# Antibody mutations at the surface of a PfkB carbohydrate kinase domain

## The starting complex

The target is a carbohydrate kinase PfkB domain-containing protein from Aureicoccus marinus, possibly a single domain of it, and the binder is an antibody Fv. All structures and binding effects described here come from computation, and none has been measured.

Target: MGLDFIEKHIDAIDLVFLSGKEEMLADLQALSTSKHTLLVPTLGAQGSLAFYENKMYKQEALEVETIVDSTGCGDAFQAAFCLEWIGSKDIQNSLYAGALAAQKVLGYMGGVNTDF

Starting design: VH: DVQLQESGPSLVKPSQTLSLTCSVTGDSLTIYGWSWIRKFPGNRLEYMGYVFYGGSSNYNPSLKSRISITRDTSKNQYYLDLNSVTTEDTATYYCANSQLDYWGQGTLVTVSA VL: DIVLTQSPATLSVTPGNSVSLSCRASQSIFLLIHWYQQKSHESPRLLIKYNTQLESGIPSRFRGRGRGTRFRLSINSVETEDFGMYFCQQDFFKPYTFGGGTKLEIK

Co-folded model of the target and the binder:
């Protein structure tokens, strides 16, 4: 999902997840200050950010000893984020829930994929 | 409100392990992890590392394998162990939450023979 | 490691005047810069997080701003309780790093 699409449709979208790049973050912040949309860029090893109503939130990526495969980490993050968000409406707790889910996927696959 | 309090020895001999405890009281719902920061003579601050509630940790590479940050969730405490200290480890040690908006009062640890 | 260079090292000011403290990052850290005040015998106190977000209880005379690798902390009409050390800190790249500090002192 590109920045141009978000800008055109932001009034119709309550929550957006995207793979973030450093160069788009300032534009995402500006977009969030005038709208009610919650924007959640993920930054891989740098963790995740959230922009909502003139505020920025940050969550570190939670470390694992061995990374086998990052496939599914984004989906796990989003699912856990949404579950926490629906329940608590707390952005920081939602970011943390997402980070925990992503960590478990990375560590679980590394530990479990060694079936002999 | 969250309160953090450092405790431990104020004097440690070279080559020993510096061990400090951070005790956390108050509402912990907004606290996900625990950090140690130290301030050297001359006002230089160094972020030493953190441990999250789930046990995930990250350490400043400058401290390499000398550092360990652990937690005991049943006591609401977390710990700093710094091995093989030298006089260059003399500093004021602070514990803080991962977002660095709640800090303990700091404890001066002197490393001297 | 990201180096944060603060300048000046010491800034002397008469209360009532305004000042601006500089923090330069060795590479872009977006807006992941935070400002702390530390008075003698006290712990660091978070003033501003994410460049512009004033912490609860911090007076509005404190303001953060920045572009690319250059950031400033402004204090309008300095009051006597504002004297002390000021540190910038980044947490965009690990390891997280602090600037060397600026001492704000009475002229």
């Amino acid at each position: 999902m590109g920045l141009d699409f978000i800008e055109k449709h932001i009034d119709a979208i309550d929550l957006v997840f995207l793979s973030g790049k450093e160069e788009m973050l300032a534009d995402l912040q500006a977009l969030s200050t005038s709208k009610h949309t919650l924007l959640v860029p993920t930054l891989g090893a740098q963790g995740s950010l959230a922009f909502y109503e003139n505020k920025m939130y940050k969550q570190e990526a939670l470390e694992v000893e061995t990374i086998v495969d990052s496939t599914g980490c984004g989906d796990a993050f989003q699912a856990a984020f949404c579950l926490e968000w629906i329940g608590s409406k707390d952005i920081q707790n939602s970011l943390y829930a997402g980070a925990l889910a992503a960590q478990k996927v990375l560590g679980y696959m590394g530990g479990v994929n060694t079936d002999f | 409100d969250v309160q953090l309090q450092e405790s431990g020895p104020s004097l440690v001999k070279p080559s020993q392990t510096l061990s400090l405890t951070c005790s956390v009281t108050g509402d912990s719902l907004t606290i996900y992890g625990w950090s140690w920061i130290r301030k050297f003579p001359g006002n230089r601050l160094e972020y030493m590392g953190y441990v999250f509630y789930g046990g995930s940790s990250n350490y400043n590479p400058s401290l390499k394998s000398r550092i360990s940050i652990t937690r005991d969730t049943s006591k609401n405490q977390y710990y700093l162990d710094l091995n093989s200290v030298t006089t260059e480890d003399t500093a004021t040690y602070y514990c803080a939450n991962s977002q660095l908006d709640y800090w303990g009062q700091g404890t001066l640890v002197t490393v001297s023979a | 490691d990201i180096v944060l260079t603060q300048s000046p090292a010491t800034l002397s000011v008469t209360p009532g005047n305004s000042v601006s403290l500089s923090c330069r990052a060795s590479q872009s850290i977006f807006l992941l810069i935070h400002w702390y005040q530390q008075k003698s015998h006290e712990s660091p106190r978070l003033l501003i997080k994410y460049n512009t977000q004033l912490e609860s209880g911090i007076p509005s005379r404190f303001r953060g701003r920045g572009r690319g690798t250059r950031f400033r902390l402004s204090i309008n009409s300095v009051e006597t309780e504002d004297f002390g050390m000021y540190f910038c800190q980044q947490d965009f790249f690990k390891p997280y790093t602090f600037g060397g500090g600026t001492k704000l002192e009475i002229k």

Residues are numbered sequentially along each chain, without an antibody numbering scheme. Antibody residues are marked heavy or light.

The starting design straddles the target's Lys55–Gln59 strand and the Glu60–Glu63 loop that follows it. Light Leu32, Tyr50 and Gln53 line the strand, while heavy Phe52, Ser56 and Asn58 and light Lys94 and Tyr96 meet the loop. On one flank, light Phe30 and Phe92 reach the helix carrying target Glu22 and Leu25. On the other, heavy Tyr32 rests on helical target residues Asn93 and Tyr96. Each variant is compared with the parent sequence, meaning the best design at that point.

## The acidic loop

The first variant carries light Lys94Arg, in CDR-L3, where the lysine forms a salt bridge with target Glu63. Predicted binding is essentially unchanged, and the parent sequence stays. Arginine bridges both Glu60 and Glu63 and hydrogen-bonds to the Ala61 backbone, but the positive charge common to both side chains may already supply most of the benefit.

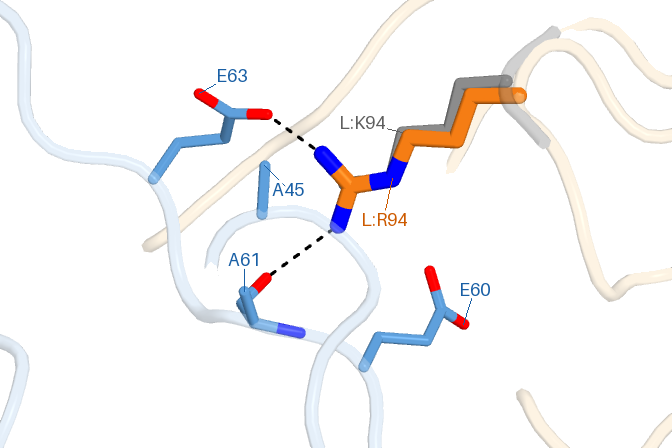
Light Lys94Arg near target Glu60, Ala61 and Glu63, with the old side chain in gray, the new one in orange and target residues in blue. Only one of the repeated predictions is pictured each time, with dashes for its possible hydrogen bonds; the text counts only contacts that most of the models share.

Heavy Gly33Tyr places a ring at a CDR-H1 position with no persistent target contact. The mutation is computed to be neutral and is not kept. The tyrosine packs on target Glu60, which also gains contacts with heavy Tyr50 and light Lys94, while heavy Ser56 loses its hydrogen bond to the Glu63 backbone. These changes may offset one another.

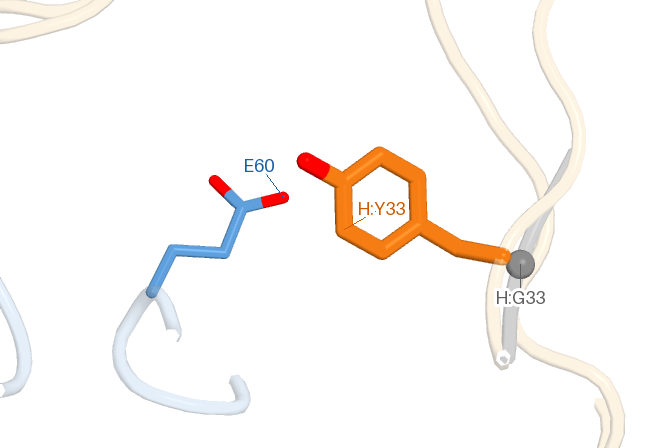
Heavy Gly33Tyr beside target Glu60.

## CDR-L3 and neighboring heavy-chain contacts

Light Phe92 packs against target Glu22 and Gln46. Enlarging it through Phe92Trp is predicted to improve binding, and this variant becomes the parent sequence. Tryptophan extends the packing to Leu25 and Leu43 and hydrogen-bonds to Glu22, while its backbone bonds to Gln46. Although heavy Ser56 again loses its bond to the Glu63 backbone, the indole probably suits this patch by offering both a broad nonpolar face and a hydrogen-bond donor.

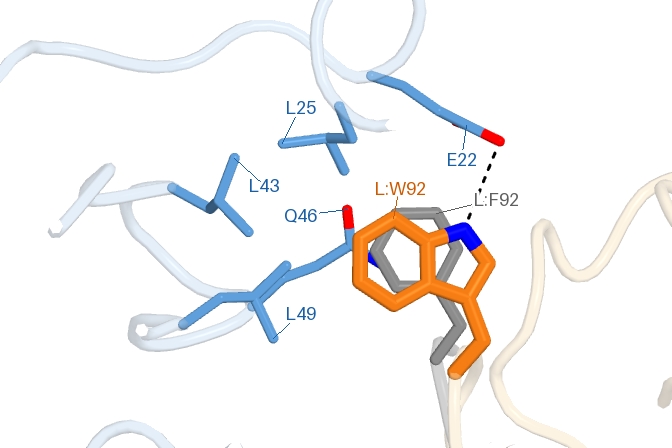
Light Phe92Trp among target Glu22, Leu25, Leu43 and Gln46.

The next variant combines heavy Tyr50His with light Phe93Arg. The tyrosine only grazes target Glu60 and Ala61, and the phenylalanine makes marginal contact with Gln46. Together the mutations are computed to be favorable, and both are carried forward. Heavy His50 packs on Glu60 and hydrogen-bonds to it, while light Arg93 forms a salt bridge with Glu22 and a hydrogen bond with Gln46. Light Lys94 gains a salt bridge to Glu60, and light Asp91 loses one to Lys58. Replacing loosely engaged rings with partners for acidic residues plausibly helps, though this variant cannot apportion the gain.

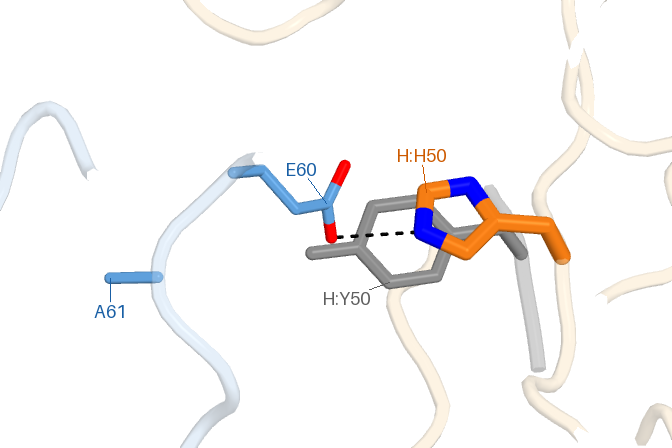
Heavy Tyr50His beside target Glu60 and Ala61.

## The flanking helices

Heavy Tyr32Leu and light Phe30Gln alter opposite flanks. In the parent sequence, the tyrosine packs on target Gln92 and Tyr96 and hydrogen-bonds to Gln92, while the phenylalanine touches Leu25, Ala26, Phe51 and Met56. The pair is predicted to improve binding and enters the parent sequence. Heavy Leu32 packs across Gln92, Asn93 and Tyr96, and light Gln30 lies against Glu22 and Leu25. Leucine may fit its helix more closely, but with a hydrogen bond and some nonpolar packing gone, the contacts do not fully explain the gain.

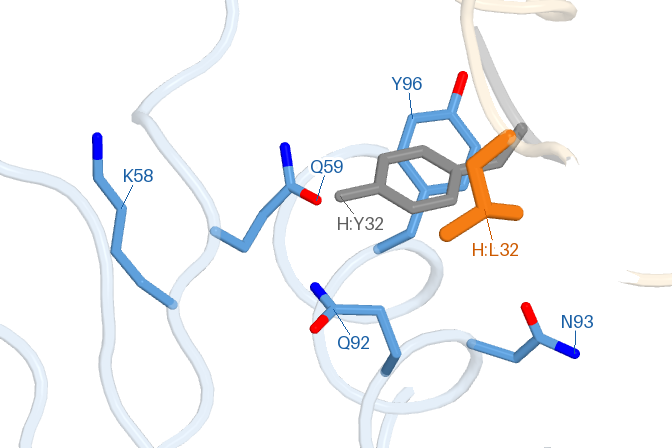
Heavy Tyr32Leu with target Gln92, Asn93 and Tyr96.

## The strand and the rim of the loop

Heavy Phe52Gln replaces a CDR-H2 ring that lies against target Glu60, Leu62 and Tyr96. This mutation is computed to be unfavorable and is set aside. Glutamine still touches Glu60 and Leu62, and adds a hydrogen bond to Glu60, but no longer reaches Tyr96. The contacts of heavy Leu32 with Asn93, heavy Ser56 with Gln103 and heavy Gln99 with Gln92 also disappear, suggesting that the ring steadies the heavy chain against the helices.

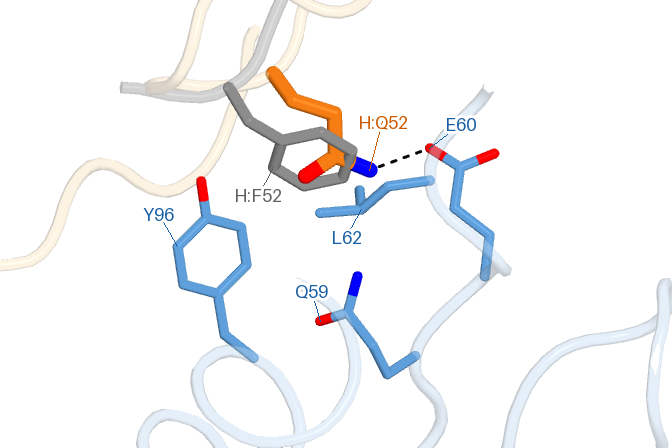
Heavy Phe52Gln near target Glu60, Leu62 and Tyr96.

Another variant joins light Tyr50Pro to light Lys94Arg. The CDR-L2 tyrosine runs along target Met56, Tyr57 and Lys58 and hydrogen-bonds to the Lys58 backbone, while the lysine now packs on Glu60 and bridges both loop glutamates. The combination is predicted to impair binding, so neither mutation is kept. Arginine preserves those contacts and adds the Ala61 backbone bond, and light Asn51 gains contact with Gln29. Proline, however, touches only Met56, making lost coverage of the strand the likely cost.

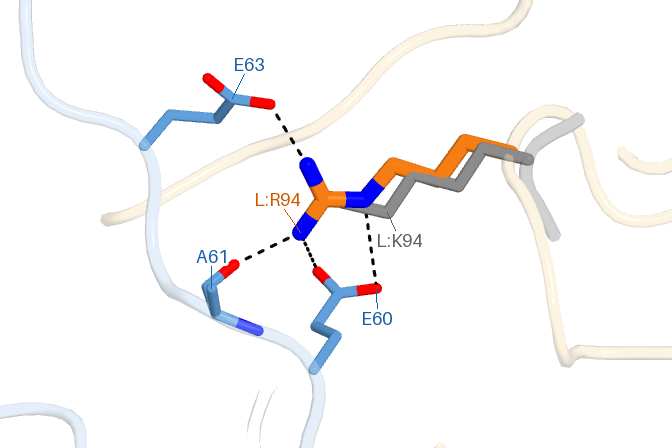
Light Lys94Arg, one of the paired mutations, with target Glu60, Ala61 and Glu63.

Light Lys94Arg then appears alone in this parent sequence, replacing the same lysine contacts with target Glu60 and Glu63. Computed binding hardly moves, and lysine stays. Arginine keeps both salt bridges and bonds to the Ala61 backbone, while its packing on Glu60 and that of light Leu31 on Gln29 lapse. This neutrality points to the proline as the source of the preceding loss.

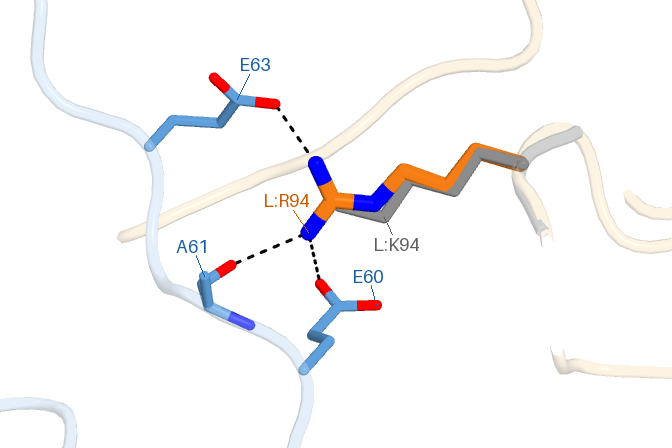
Light Lys94Arg facing target Glu60, Ala61 and Glu63.

Heavy Phe52Gln and light Lys94Arg together change the ring on target Glu60, Leu62 and Tyr96 and the lysine between the glutamates. The computed effect is unfavorable, and the parent sequence stands. Arginine makes its usual bonds, but glutamine now only brushes Glu60 and Leu62, and heavy Leu32 and Gln99 lose helix contacts. As with Phe52Gln alone, removing the ring appears to loosen neighboring packing.

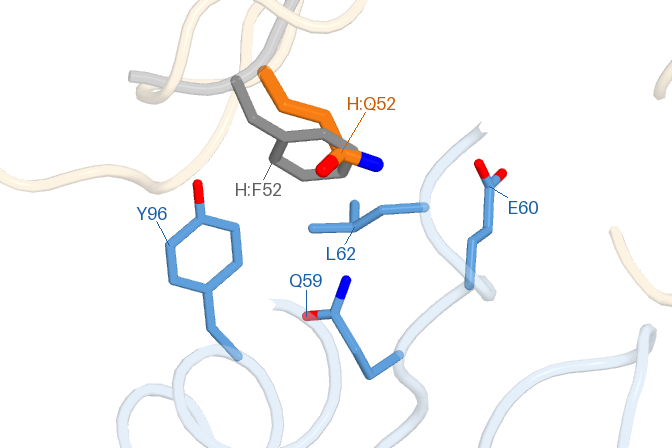
Heavy Phe52Gln with target Glu60, Leu62 and Tyr96.

## Heavy-chain contacts from helix to loop

Heavy Leu32Asn, accompanied by light Lys94Arg, changes the residue spanning target Gln92, Asn93 and Tyr96 as well as the lysine paired with Glu60 and Glu63. This variant is predicted to impair binding and is dropped. Asparagine retains only Tyr96, while arginine behaves as before and light Gln53 gains packing on Met56. Since Lys94Arg alone is neutral, the shorter, polar asparagine is probably responsible.

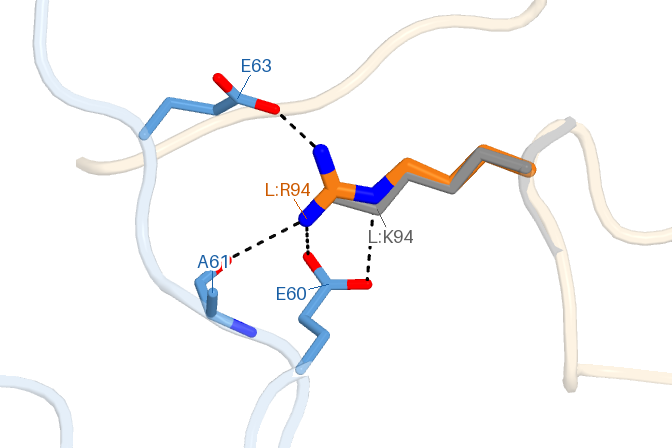
Light Lys94Arg, the mutation accompanying heavy Leu32Asn, near target Glu60, Ala61 and Glu63.

Heavy Leu32Asn is next paired with heavy His50Tyr, exchanging the same helix-packing leucine and the histidine bonded to target Glu60. The result is computed to be strongly unfavorable, and both are discarded. Asparagine scarcely reaches Gln92, and tyrosine packs on Glu60 without a hydrogen bond. Light Tyr96 gains packing on Glu60, but light Lys94 loses it, and the links of heavy Ser56 to Gln103 and heavy Gln99 to Gln92 vanish. The larger penalty than in the previous variant suggests that histidine matters here.

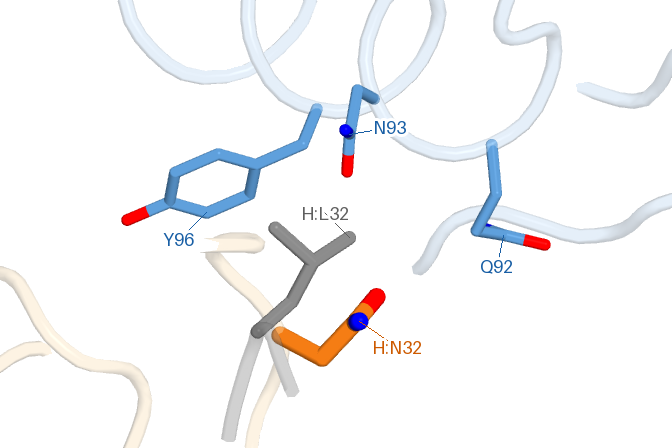
Heavy Leu32Asn beside target Gln92, Asn93 and Tyr96.

## CDR-H2 and the light-chain edge

Heavy Tyr53Glu and light Leu32Lys introduce charges in place of a tyrosine that just skims target Tyr96 and a leucine packed on Met56 and Lys58. They are predicted to impair binding severely and are not retained. No reliable binding pose emerges, so new contacts cannot be assigned. Placing lysine beside target Lys58 could cause repulsion, but either mutation may contribute.

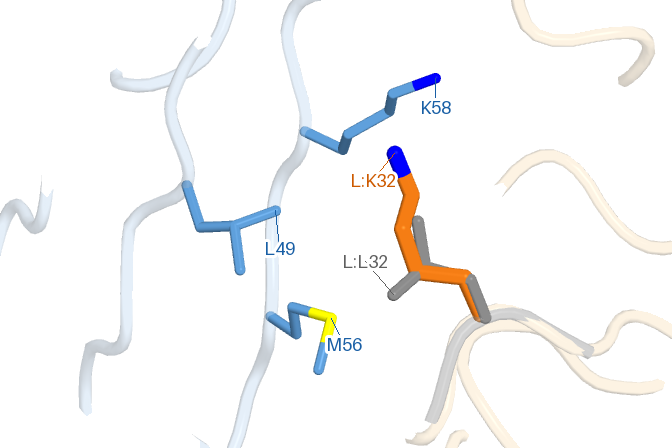
Light Leu32Lys near target Met56 and Lys58, with the variant superimposed on the parent sequence's pose.

Heavy Ser56 packs on target Leu62 and hydrogen-bonds to Gln103, while light Gln30 touches Glu22 and Leu25. Combining heavy Ser56Arg with light Gln30Met is computed to be unfavorable, leaving the parent sequence in place. Methionine keeps the glutamine's partners, whereas arginine trades the serine's contacts for a bond to the Glu63 backbone. Heavy Gln99 and light Leu31 also lose helix contacts. Arginine may be too long for this site, though neither mutation is examined alone.

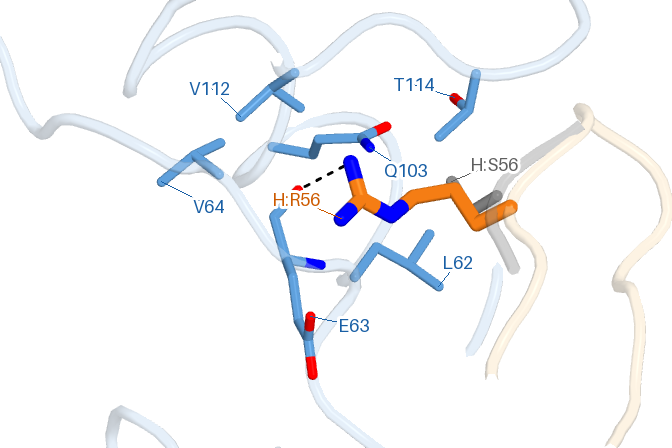
Heavy Ser56Arg near target Leu62, Glu63 and Gln103.

Light Leu31His and light Gln53Asp change a leucine resting on target Gln29 and Met56 and a glutamine that packs on Lys55 and bonds to the Met56 backbone. Predicted binding is impaired, and the pair is dropped. Histidine packs on Leu25 and Met56 and bonds to Gln29, and aspartate forms a salt bridge with Lys55. However, light positions 53 and 50 both lose their hydrogen bonds to the strand backbone, which may outweigh the new side-chain interactions.

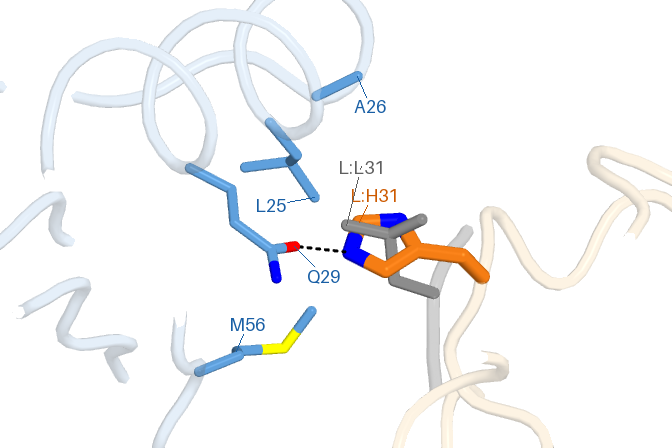
Light Leu31His among target Leu25, Gln29 and Met56.

Light Arg93Gln removes the charge from a residue that bridges target Glu22 and packs on Gln46. The mutation is computed to make little difference, and arginine stays. Glutamine has only slight contact with Gln46, so the salt bridge appears dispensable. This hints that heavy His50 supplied much of the gain when the two arrived together.

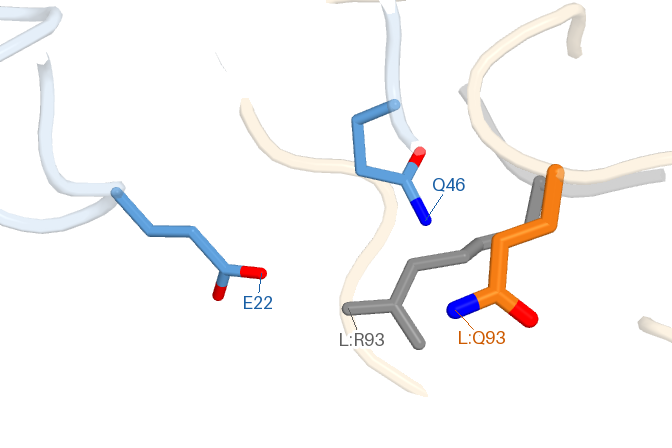
Light Arg93Gln beside target Glu22 and Gln46.

## The resulting interface

The best design carries heavy Tyr32Leu and Tyr50His with light Phe30Gln, Phe92Trp and Phe93Arg. It is predicted to bind far better than the starting design, through a confidently modelled interface.

Final design: VH: DVQLQESGPSLVKPSQTLSLTCSVTGDSLTILGWSWIRKFPGNRLEYMGHVFYGGSSNYNPSLKSRISITRDTSKNQYYLDLNSVTTEDTATYYCANSQLDYWGQGTLVTVSA VL: DIVLTQSPATLSVTPGNSVSLSCRASQSIQLLIHWYQQKSHESPRLLIKYNTQLESGIPSRFRGRGRGTRFRLSINSVETEDFGMYFCQQDWRKPYTFGGGTKLEIK

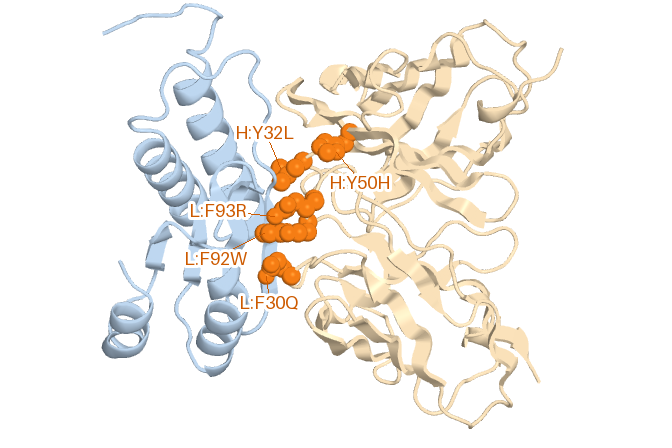
The final complex, with the target in pale blue, the antibody in pale orange and side chains that differ from the start as orange spheres.

On the heavy chain, the predictions favor leucine at position 32 against the Gln92–Tyr96 helix, histidine at 50 as a hydrogen-bond partner for Glu60, and phenylalanine at 52 spanning Leu62 and Tyr96. On the light chain, they favor tryptophan at 92 over Glu22, Leu25 and Leu43, and tyrosine at 50 along the strand. Lysine and arginine serve equally at light 94, facing the acidic loop, and light 93 needs no charge.

With less certainty, because the evidence comes from paired mutations, they favor a small polar residue at heavy 56, glutamine at light 30 and 53, and leucine at light 31 and 32. They disfavor glutamine at heavy 52, asparagine at heavy 32, proline at light 50, and the combined introduction of glutamate at heavy 53 and lysine at light 32. On this target, preserving packing and hydrogen bonds to the strand backbone is predicted to matter more than adding salt bridges.